Nanobody design against a nucleotidyltransferase domain-containing protein

Target, a nucleotidyltransferase domain-containing protein from Planctomycetota bacterium: MQNISSVNELLNELKERLAATYGDRLDAVVLFGSEVRGDARADSDIDLLVVLRGPMDDYGIELERSLAAVYPVALRVERRVSVKLLGRRDYEQGDSPLVREVRRTGVAA

Starting nanobody, numbered sequentially along the chain: QVQLVESGGGLVQAGGSLRLSCAASGSSSRFYVTGWYRQAPGKQRELVAAIVGRGIPDYADSVKGRFTLSRDNAKNTVYLQMNSLKPEDTAVYYCNVDMFDEYWGQGTQVTVSS

Co-folded model of the target and the binder:
């Protein structure tokens, strides 16, 4: 399940759904972690970073919106999808472990 | 830390029914995703049903029409009603009741004999 063409198709579909949810607020969708490194096991999560512009609602509320957008795809491919959220400012300027991991392994849609 | 307890598994004849329960306890009462997964011997764990927030449950194609996910928020419990069971449904079933994948129950064995 680690065909790069298949991964790109999946990422594009996830981005389309998130764009429908967030509109102009959606800054980036980044796939990262073991799926991108090529060491993902068949049962590994699909790790996504969702980057939003402008003010964010409560983290839990924004996370629920993102999950509602992506879980139909997760069910179709029968894999877990793990979502992280950041504001654009934190993504561009931050130096957290999450940001470091995404810079090291991430593929933007 | 969330603690998950799955129950309701067992041995059943093909065509039979089982109802699984997933009760969650711990410091977090917030459930963004509630899902059921299954893992058969030698296979990967796969997602079979999920509900996000207060939305409508959704299902993998392999169980659609046969399994029904429901949620009792007052009891902090999620149920998976499994009807028309097939030998292919034999697996350990796990629930996940949080947005993070680190919270897994012990699982409950479902065995469907032909």
């Amino acid at each position: 399940m680690q065909n790069i063409s298949s991964v790109n198709e999946l990422l594009n579909e996830l981005k389309e759904r998130l764009a429908a949810t967030y509109g102009d607020r959606l800054d980036a969708v980044v796939l990262f972690g073991s799926e991108v490194r090529g060491d993902a096991r068949a049962d590994s999560d699909i790790d996504l970073l969702v980057v939003l512009r402008g003010p964010m609602d409560d983290y839990g509320i924004e996370l629920e919106r993102s999950l509602a957008a992506v879980y139909p795809v997760a069910l179709r491919v029968e894999r877990r999808v793990s979502v992280k959220l950041l504001g654009r400012r934190d993504y561009e300027q931050g130096d957290s472990p999450l940001v470091r991991e995404v810079r090291r392994t991430g593929v933007a849609a | 830390q969330v603690q998950l307890v799955e129950s309701g598994g067992g041995l059943v004849q093909a065509g039979g029914s089982l109802r699984l329960s997933c009760a969650a306890s711990g410091s977090s009462s917030r459930f963004y995703v509630t899902g059921w997964y299954r893992q058969a011997p030698g296979k990967q764990r796969e997602l079979v049903a999920a509900i996000v927030g207060r939305g409508i449950p959704d299902y993998a194609d392999s169980v659609k029409g046969r399994f029904t996910l429901s949620r009792d928020n007052a009891k902090n419990t999620v149920y998976l009603q499994m009807n028309s069971l097939k030998p292919e449904d034999t697996a350990v079933y796990y629930c996940n009741v949080d947005m993070f994948d680190e919270y897994w129950g012990q699982g409950t064995q479902v065995t469907v004999s032909s």

All structures and outcomes here came from computed predictions, not from measurements.

1. The first candidate, V33E + V52I + D101N, was a poorer predicted binder than the starting nanobody, which remained the template, the best design so far. Binder Val33 in CDR1 had packed against target Leu67 and Tyr71, Val52 in CDR2 against Leu67, Ala68 and Tyr71, and Asp101 in CDR3 had a backbone hydrogen bond with target Arg80. The candidate had no reliable pose. Glutamate on that hydrophobic helix face was a plausible cause, but the three substitutions could not be separated.

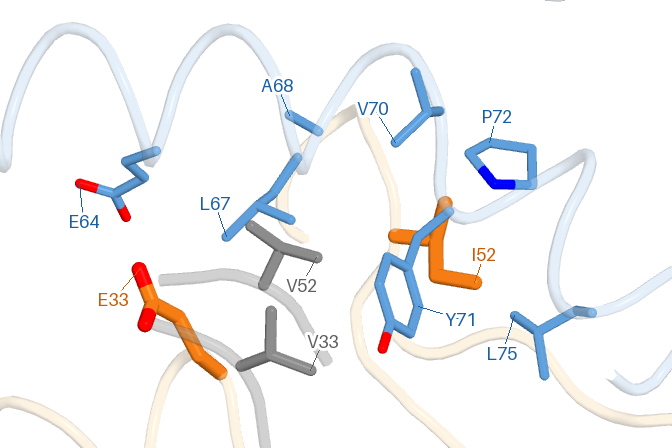
V52I and V33E, overlaid on the template's pose near target Leu67, Ala68 and Tyr71, with old side chains gray, new ones orange and target residues blue. Only one of the repeated predictions is pictured each time, with dashes for its possible hydrogen bonds; the discussion ignores those that don't recur across predictions.

2. A50R was expected to hurt binding. The small Ala50 of CDR2 had rested against target Tyr71 and Leu75, and with arginine there the model could not place the nanobody with confidence. A long, charged side chain probably found neither room nor a compensating partner against these two residues.

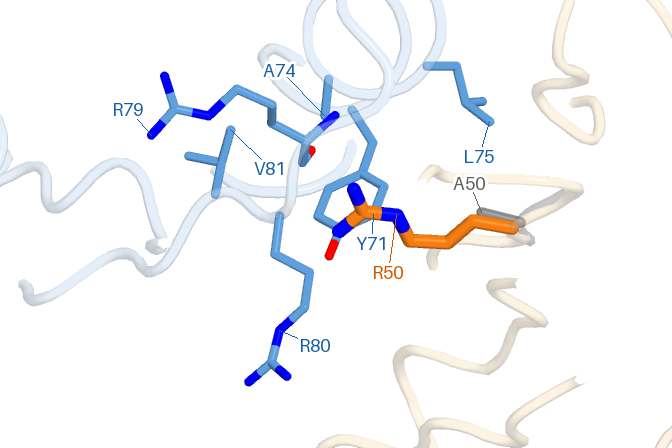
A50R, overlaid on the template's pose near target Tyr71, Ala74 and Leu75.

3. With D58Y + Y59N + D101L, the nanobody was less likely to bind, by the model. In CDR2, Asp58 had packed against target Leu75 and Tyr59 had just grazed it, while Asp101 had supplied the backbone hydrogen bond with target Arg80. No dependable pose emerged, and the loss could not be assigned to any one substitution.

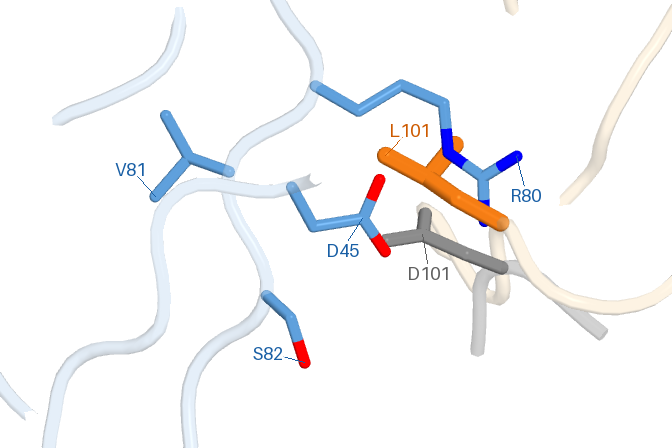
D101L, overlaid on the template's pose near target Asp45, Arg80 and Val81.

4. V52I alone left predicted binding about unchanged, and the template stayed as it was. Isoleucine packed against the same target residues as valine: Leu67, Ala68 and Tyr71. Both side chains are branched and hydrophobic, and the extra carbon apparently fitted without adding anything. This substitution was therefore unlikely to explain the first candidate's result by itself.

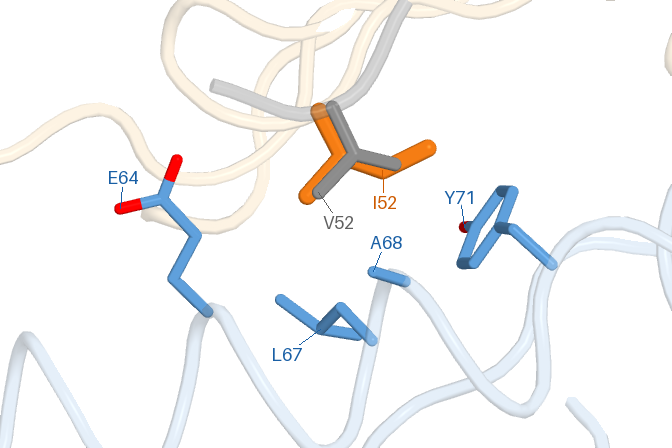
V52I beside target Leu67, Ala68 and Tyr71.

5. R30G gave a poorer predicted binder. Arg30 in CDR1 had only brushed target Asp58, Gly60 and Ile61, yet the glycine candidate had no well-defined pose. Such light contacts did not readily explain the loss. Glycine may have loosened the loop, or the arginine's positive charge may have helped near an acidic part of the target.

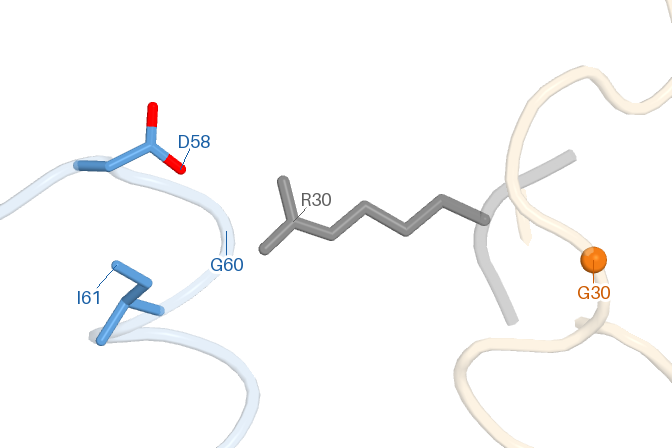
R30G, overlaid on the template's pose near target Asp58, Gly60 and Ile61.

6. On its own, D58Y was expected to hurt. Binder Asp58 had lain against target Leu75, and with tyrosine the placement of the nanobody became uncertain. An aromatic ring can be a good partner for leucine, but here there may have been too little space for it. This substitution could have been enough to account for the third candidate's result.

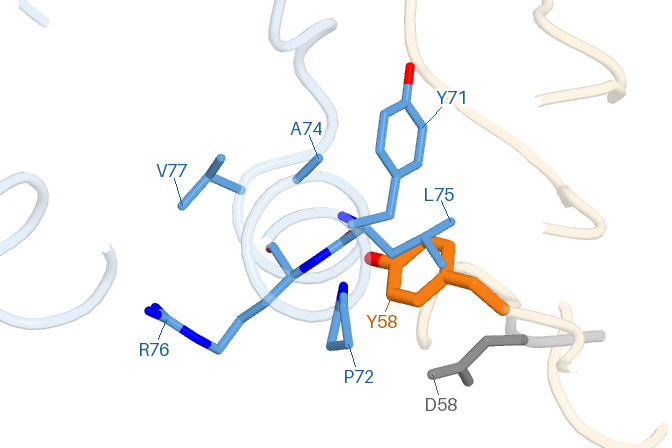
D58Y, overlaid on the template's pose near target Tyr71, Pro72 and Leu75.

7. The V33D candidate was less likely to bind, according to the model. Valine had covered target Leu67 and Tyr71, whereas aspartate yielded no trustworthy complex. Burying a carboxylate strips away its water, and a mostly nonpolar surface offers little in return. That probably explained this loss and supported the earlier suspicion about glutamate at the same position.

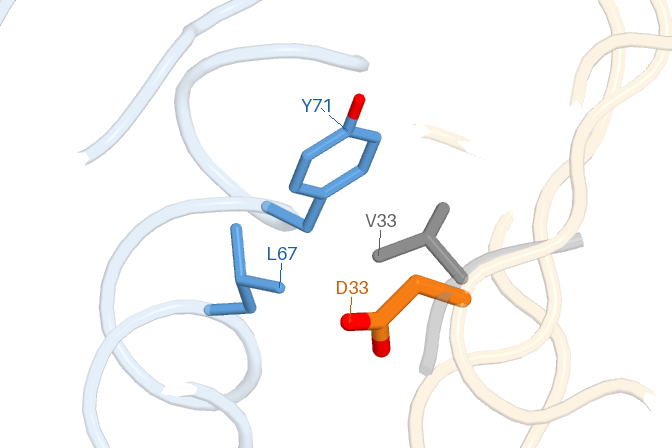
V33D, overlaid on the template's pose near target Leu67 and Tyr71.

8. V52E + D58G + D101G made a poorer predicted binder. The template's Val52 had packed on target Leu67, Ala68 and Tyr71, its Asp58 on Leu75, and its Asp101 had a backbone hydrogen bond with Arg80. The model found no convincing pose for the candidate. A charge in place of the hydrophobic Val52 was a reasonable suspect, although the two glycines might also have contributed.

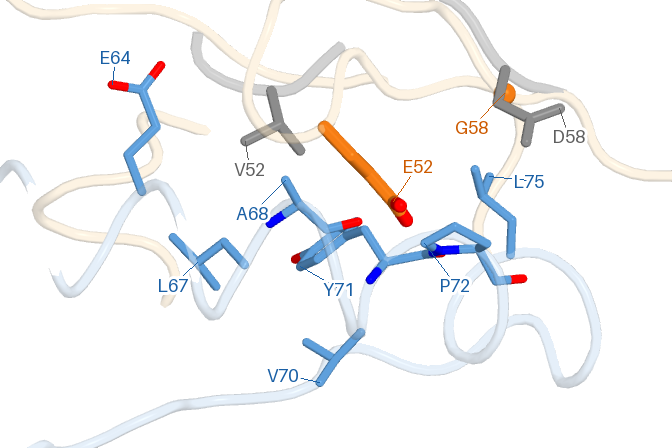
V52E and D58G, overlaid on the template's pose near target Leu67, Ala68, Tyr71 and Leu75.

9. The combination V33E + P57R + D101N was also expected to hurt. Pro57 in CDR2 had made no consistent contact with the target, unlike Val33, on target Leu67 and Tyr71, and Asp101, at target Arg80. The predicted arrangement was unreliable. An acid at position 33 again offered an explanation, but D101N had accompanied V33E both times, and removing a proline could have altered the loop.

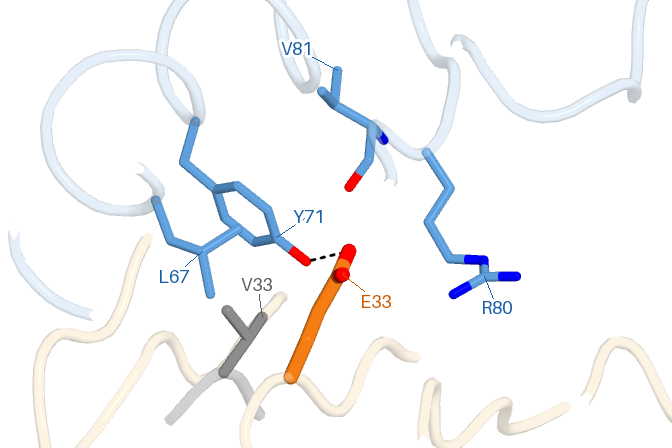
V33E with target Leu67, Tyr71 and Arg80.

10. V52S left the nanobody less likely to bind, by the model. Valine had nestled against target Leu67, Ala68 and Tyr71, and the smaller, polar serine gave no secure pose. Since isoleucine had been tolerated, the position seemed to need enough nonpolar bulk to cover this part of the helix.

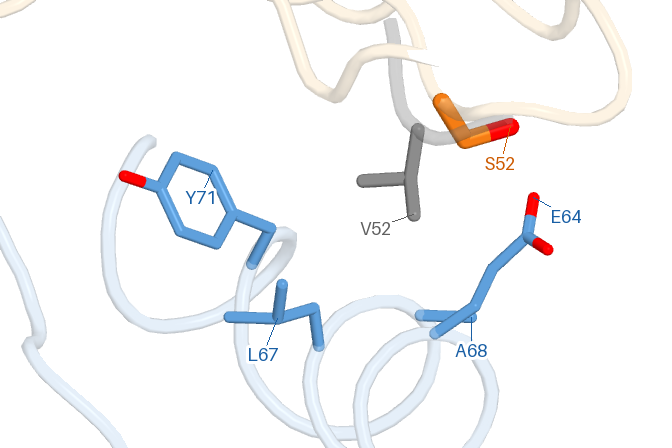
V52S, overlaid on the template's pose near target Leu67, Ala68 and Tyr71.

11. R54L produced a far better predicted binder and became the new template. Arg54 in CDR2 had made only glancing contact with target Glu64, and leucine did the same, so the contacts at this position did not explain the gain. An indirect effect on the loop's shape was possible. A basic residue near an acidic one had evidently been no guarantee of a useful interaction.

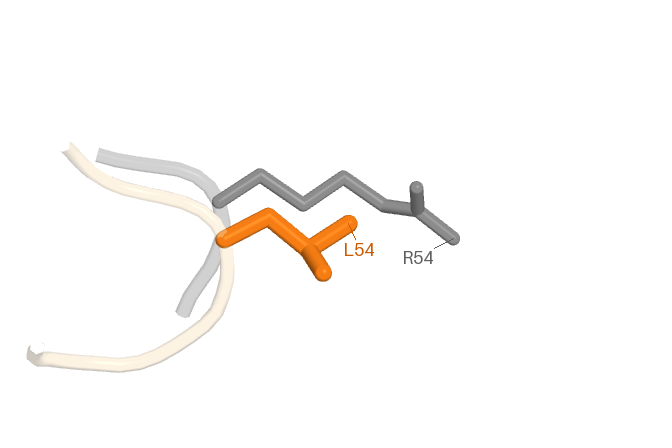
R54L, with no target residue close enough to be drawn.

12. Against the new template, Y32K + V33A + N96R was expected to hurt greatly. Tyr32 in CDR1 had packed against target Gly60 and Leu63, Val33 against Leu67 and Tyr71, and Asn96 at the base of CDR3 had hydrogen-bonded to target Arg80. The candidate could not be positioned reliably. It removed an aromatic ring, shrank a hydrophobic side chain and put a positive charge near Arg80, any of which could have been costly.

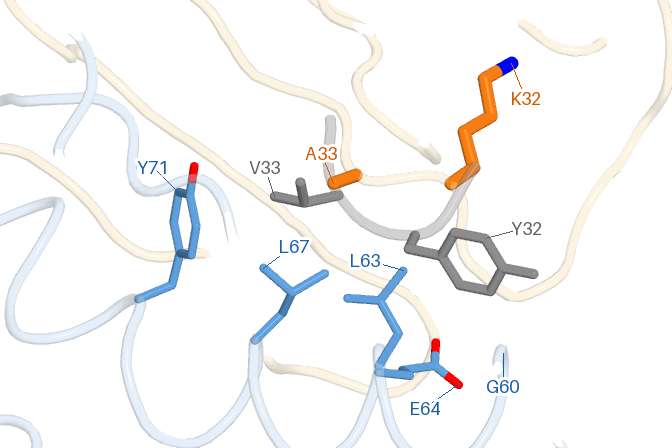
Y32K and V33A, overlaid on the template's pose near target Gly60, Leu63, Leu67 and Tyr71.

13. V97M was a far poorer predicted binder than the template. Val97 in CDR3 had scarcely reached target Arg80, so lost contact was an inadequate explanation for the uncertain pose that came with methionine. The valine may instead have supported the nanobody's own structure at the foot of the loop, where a longer side chain fitted badly.

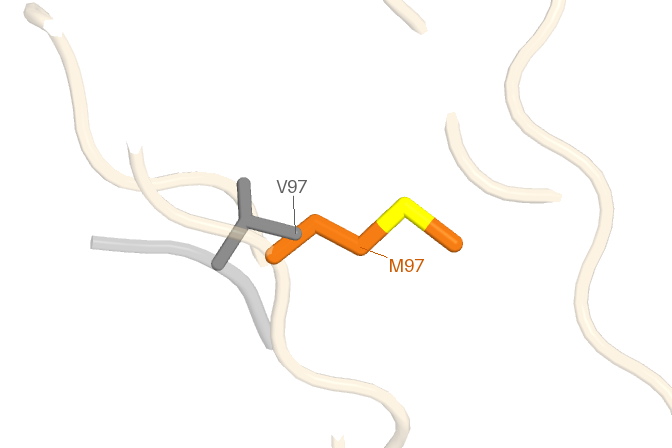
V97M, overlaid on the template's pose, with no target residue close enough to be drawn.

14. D58K made binding much less likely, by the model. Binder Asp58 had packed against target Leu75, and lysine left the complex without a settled pose. The charge reversal may have mattered, but tyrosine had hurt here without adding a positive charge. A simpler inference covering both was that larger side chains crowded this site.

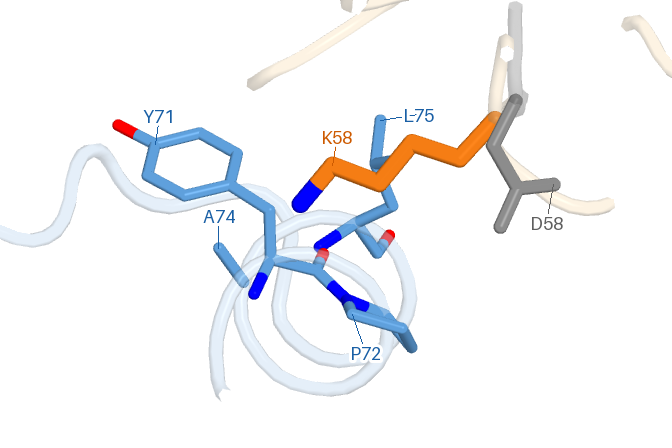
D58K, overlaid on the template's pose near target Tyr71, Pro72 and Leu75.

15. Y32F + V33T + V97F gave a much poorer predicted binder, with no dependable pose. Tyr32, which had lain on target Gly60 and Leu63, lost its hydroxyl, while Val33, on Leu67 and Tyr71, gained one. Val97, at the fringe of target Arg80, became a bulky ring. The methionine result made position 97 a suspect, but the two subtler substitutions were never tested alone.

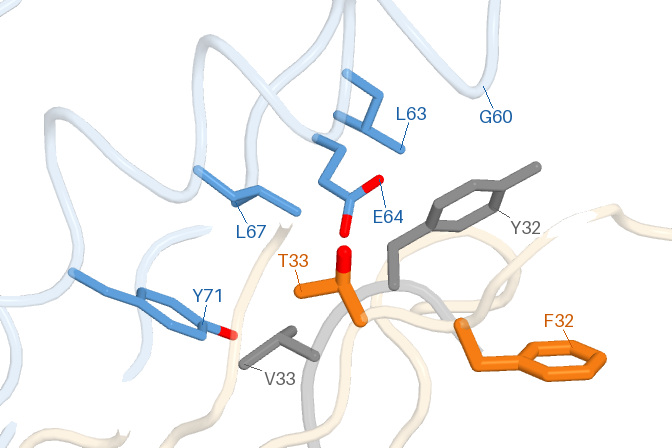
Y32F and V33T with target Gly60, Leu63, Leu67 and Tyr71.

16. D58G was expected to help, and it joined R54L in the template. Glycine only skimmed target Leu75, where aspartate had packed against it. Binder Ala50 also lost its contact with Leu75, and Asn96 and Asp101 lost their hydrogen bonds with target Arg80. Framework Gln44 and Glu46 gained packing against target Asp43 and Glu78, respectively, while binder Glu102 came near the like-charged target Asp45. Removing the side chain may have let the nanobody settle differently, consistent with the crowding inferred for tyrosine and lysine. It also suggested that D58G had not been the problem in the eighth candidate, although that one had a different template.

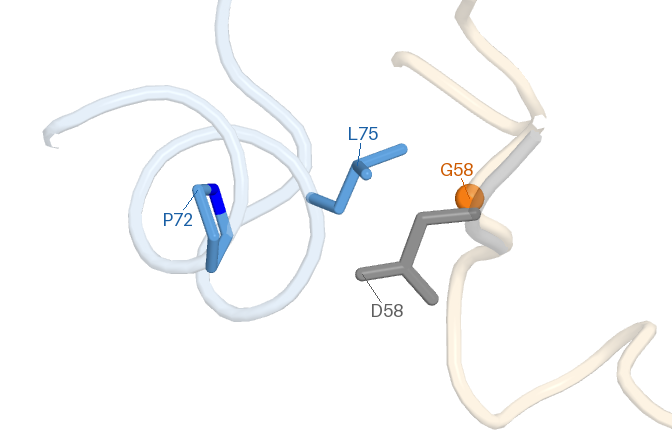
D58G beside target Pro72 and Leu75.

17. S28T + R30Y + F100I was a better predicted binder and was carried forward as the template. Binder Arg30, which by then formed a salt bridge with target Glu64, gave way to a tyrosine that both hydrogen-bonded to Glu64 and packed against it. Position 28 in CDR1 and position 100 in CDR3 had no consistent target contact before or after, and binder Gln44 lost its packing on target Asp43. Tyrosine, pairing a hydroxyl with a broad ring, was the most visible explanation, but no candidate isolated its contribution.

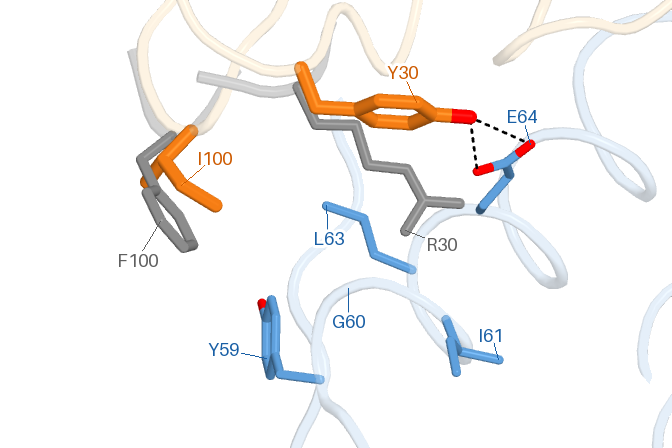
R30Y and F100I, with target Gly60, Leu63 and Glu64.

18. With Y32P + V52E + L54T, the nanobody was far less likely to bind, by the model, and the template was retained. Tyr32 had covered target Gly60 and Leu63, Val52 had covered Leu67, Ala68 and Tyr71, and Leu54 had been at the edge of Glu64. No credible pose remained. Proline could have distorted CDR1, glutamate brought charge to a hydrophobic patch, and threonine replaced a leucine that had been predicted to help greatly. Their separate effects were unknown.

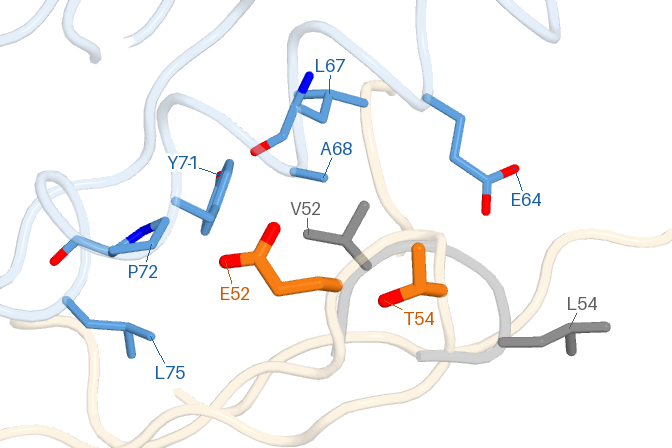
V52E and L54T, overlaid on the template's pose near target Glu64, Leu67, Ala68 and Tyr71.

The best design overall was candidate 17, which carried S28T + R30Y + R54L + D58G + F100I. It was a far better predicted binder than the starting nanobody, and its interface was modelled with confidence.

Final sequence: QVQLVESGGGLVQAGGSLRLSCAASGSTSYFYVTGWYRQAPGKQRELVAAIVGLGIPGYADSVKGRFTLSRDNAKNTVYLQMNSLKPEDTAVYYCNVDMIDEYWGQGTQVTVSS

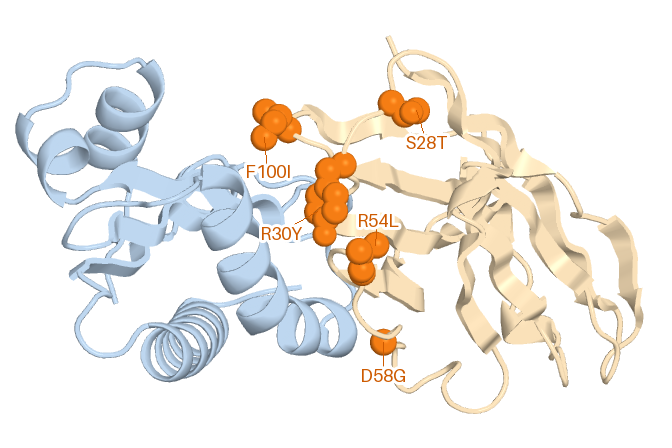
The whole final complex, with the target pale blue, the binder pale orange and the side chains that differ from the start as orange spheres.

The predictions favored nonpolar cover for the target's helical surface from Gly60 to Leu75. Binder Tyr32 lay on Gly60 and Leu63, Val33 and Val52 on Leu67 and Tyr71, and Ala50 on Tyr71. Position 52 accepted valine or isoleucine, and position 50 did better with alanine than with arginine. At the margins, the model preferred leucine to arginine at 54 and glycine to larger residues at 58. Tyrosine at 30 supplied a hydrogen bond and packing for target Glu64, though its support came only from a combined change.

The neighboring target loop was held by framework and CDR3 residues. Binder Leu47 packed on Tyr71, Ala74, Leu75, Glu78 and Arg79, and its backbone hydrogen-bonded to that of Glu78. Target Arg80 packed against binder Tyr37 and Trp104 and formed salt bridges with Asp98 and Glu102. This suggested that Arg80 suits aromatic and acidic partners, although none of these binder positions was varied. Two like-charge pairs also remained untested: binder Glu46 near target Glu78, and binder Glu102 near target Asp45.

The predictions argued against an acid at binder position 33, serine at 52, arginine at 50, glycine at 30, tyrosine or lysine at 58, and methionine in place of Val97. Overall, they favored compact hydrophobic side chains against the target helix, with charged and hydrogen-bonding groups placed where Glu64 and Arg80 could pair with them.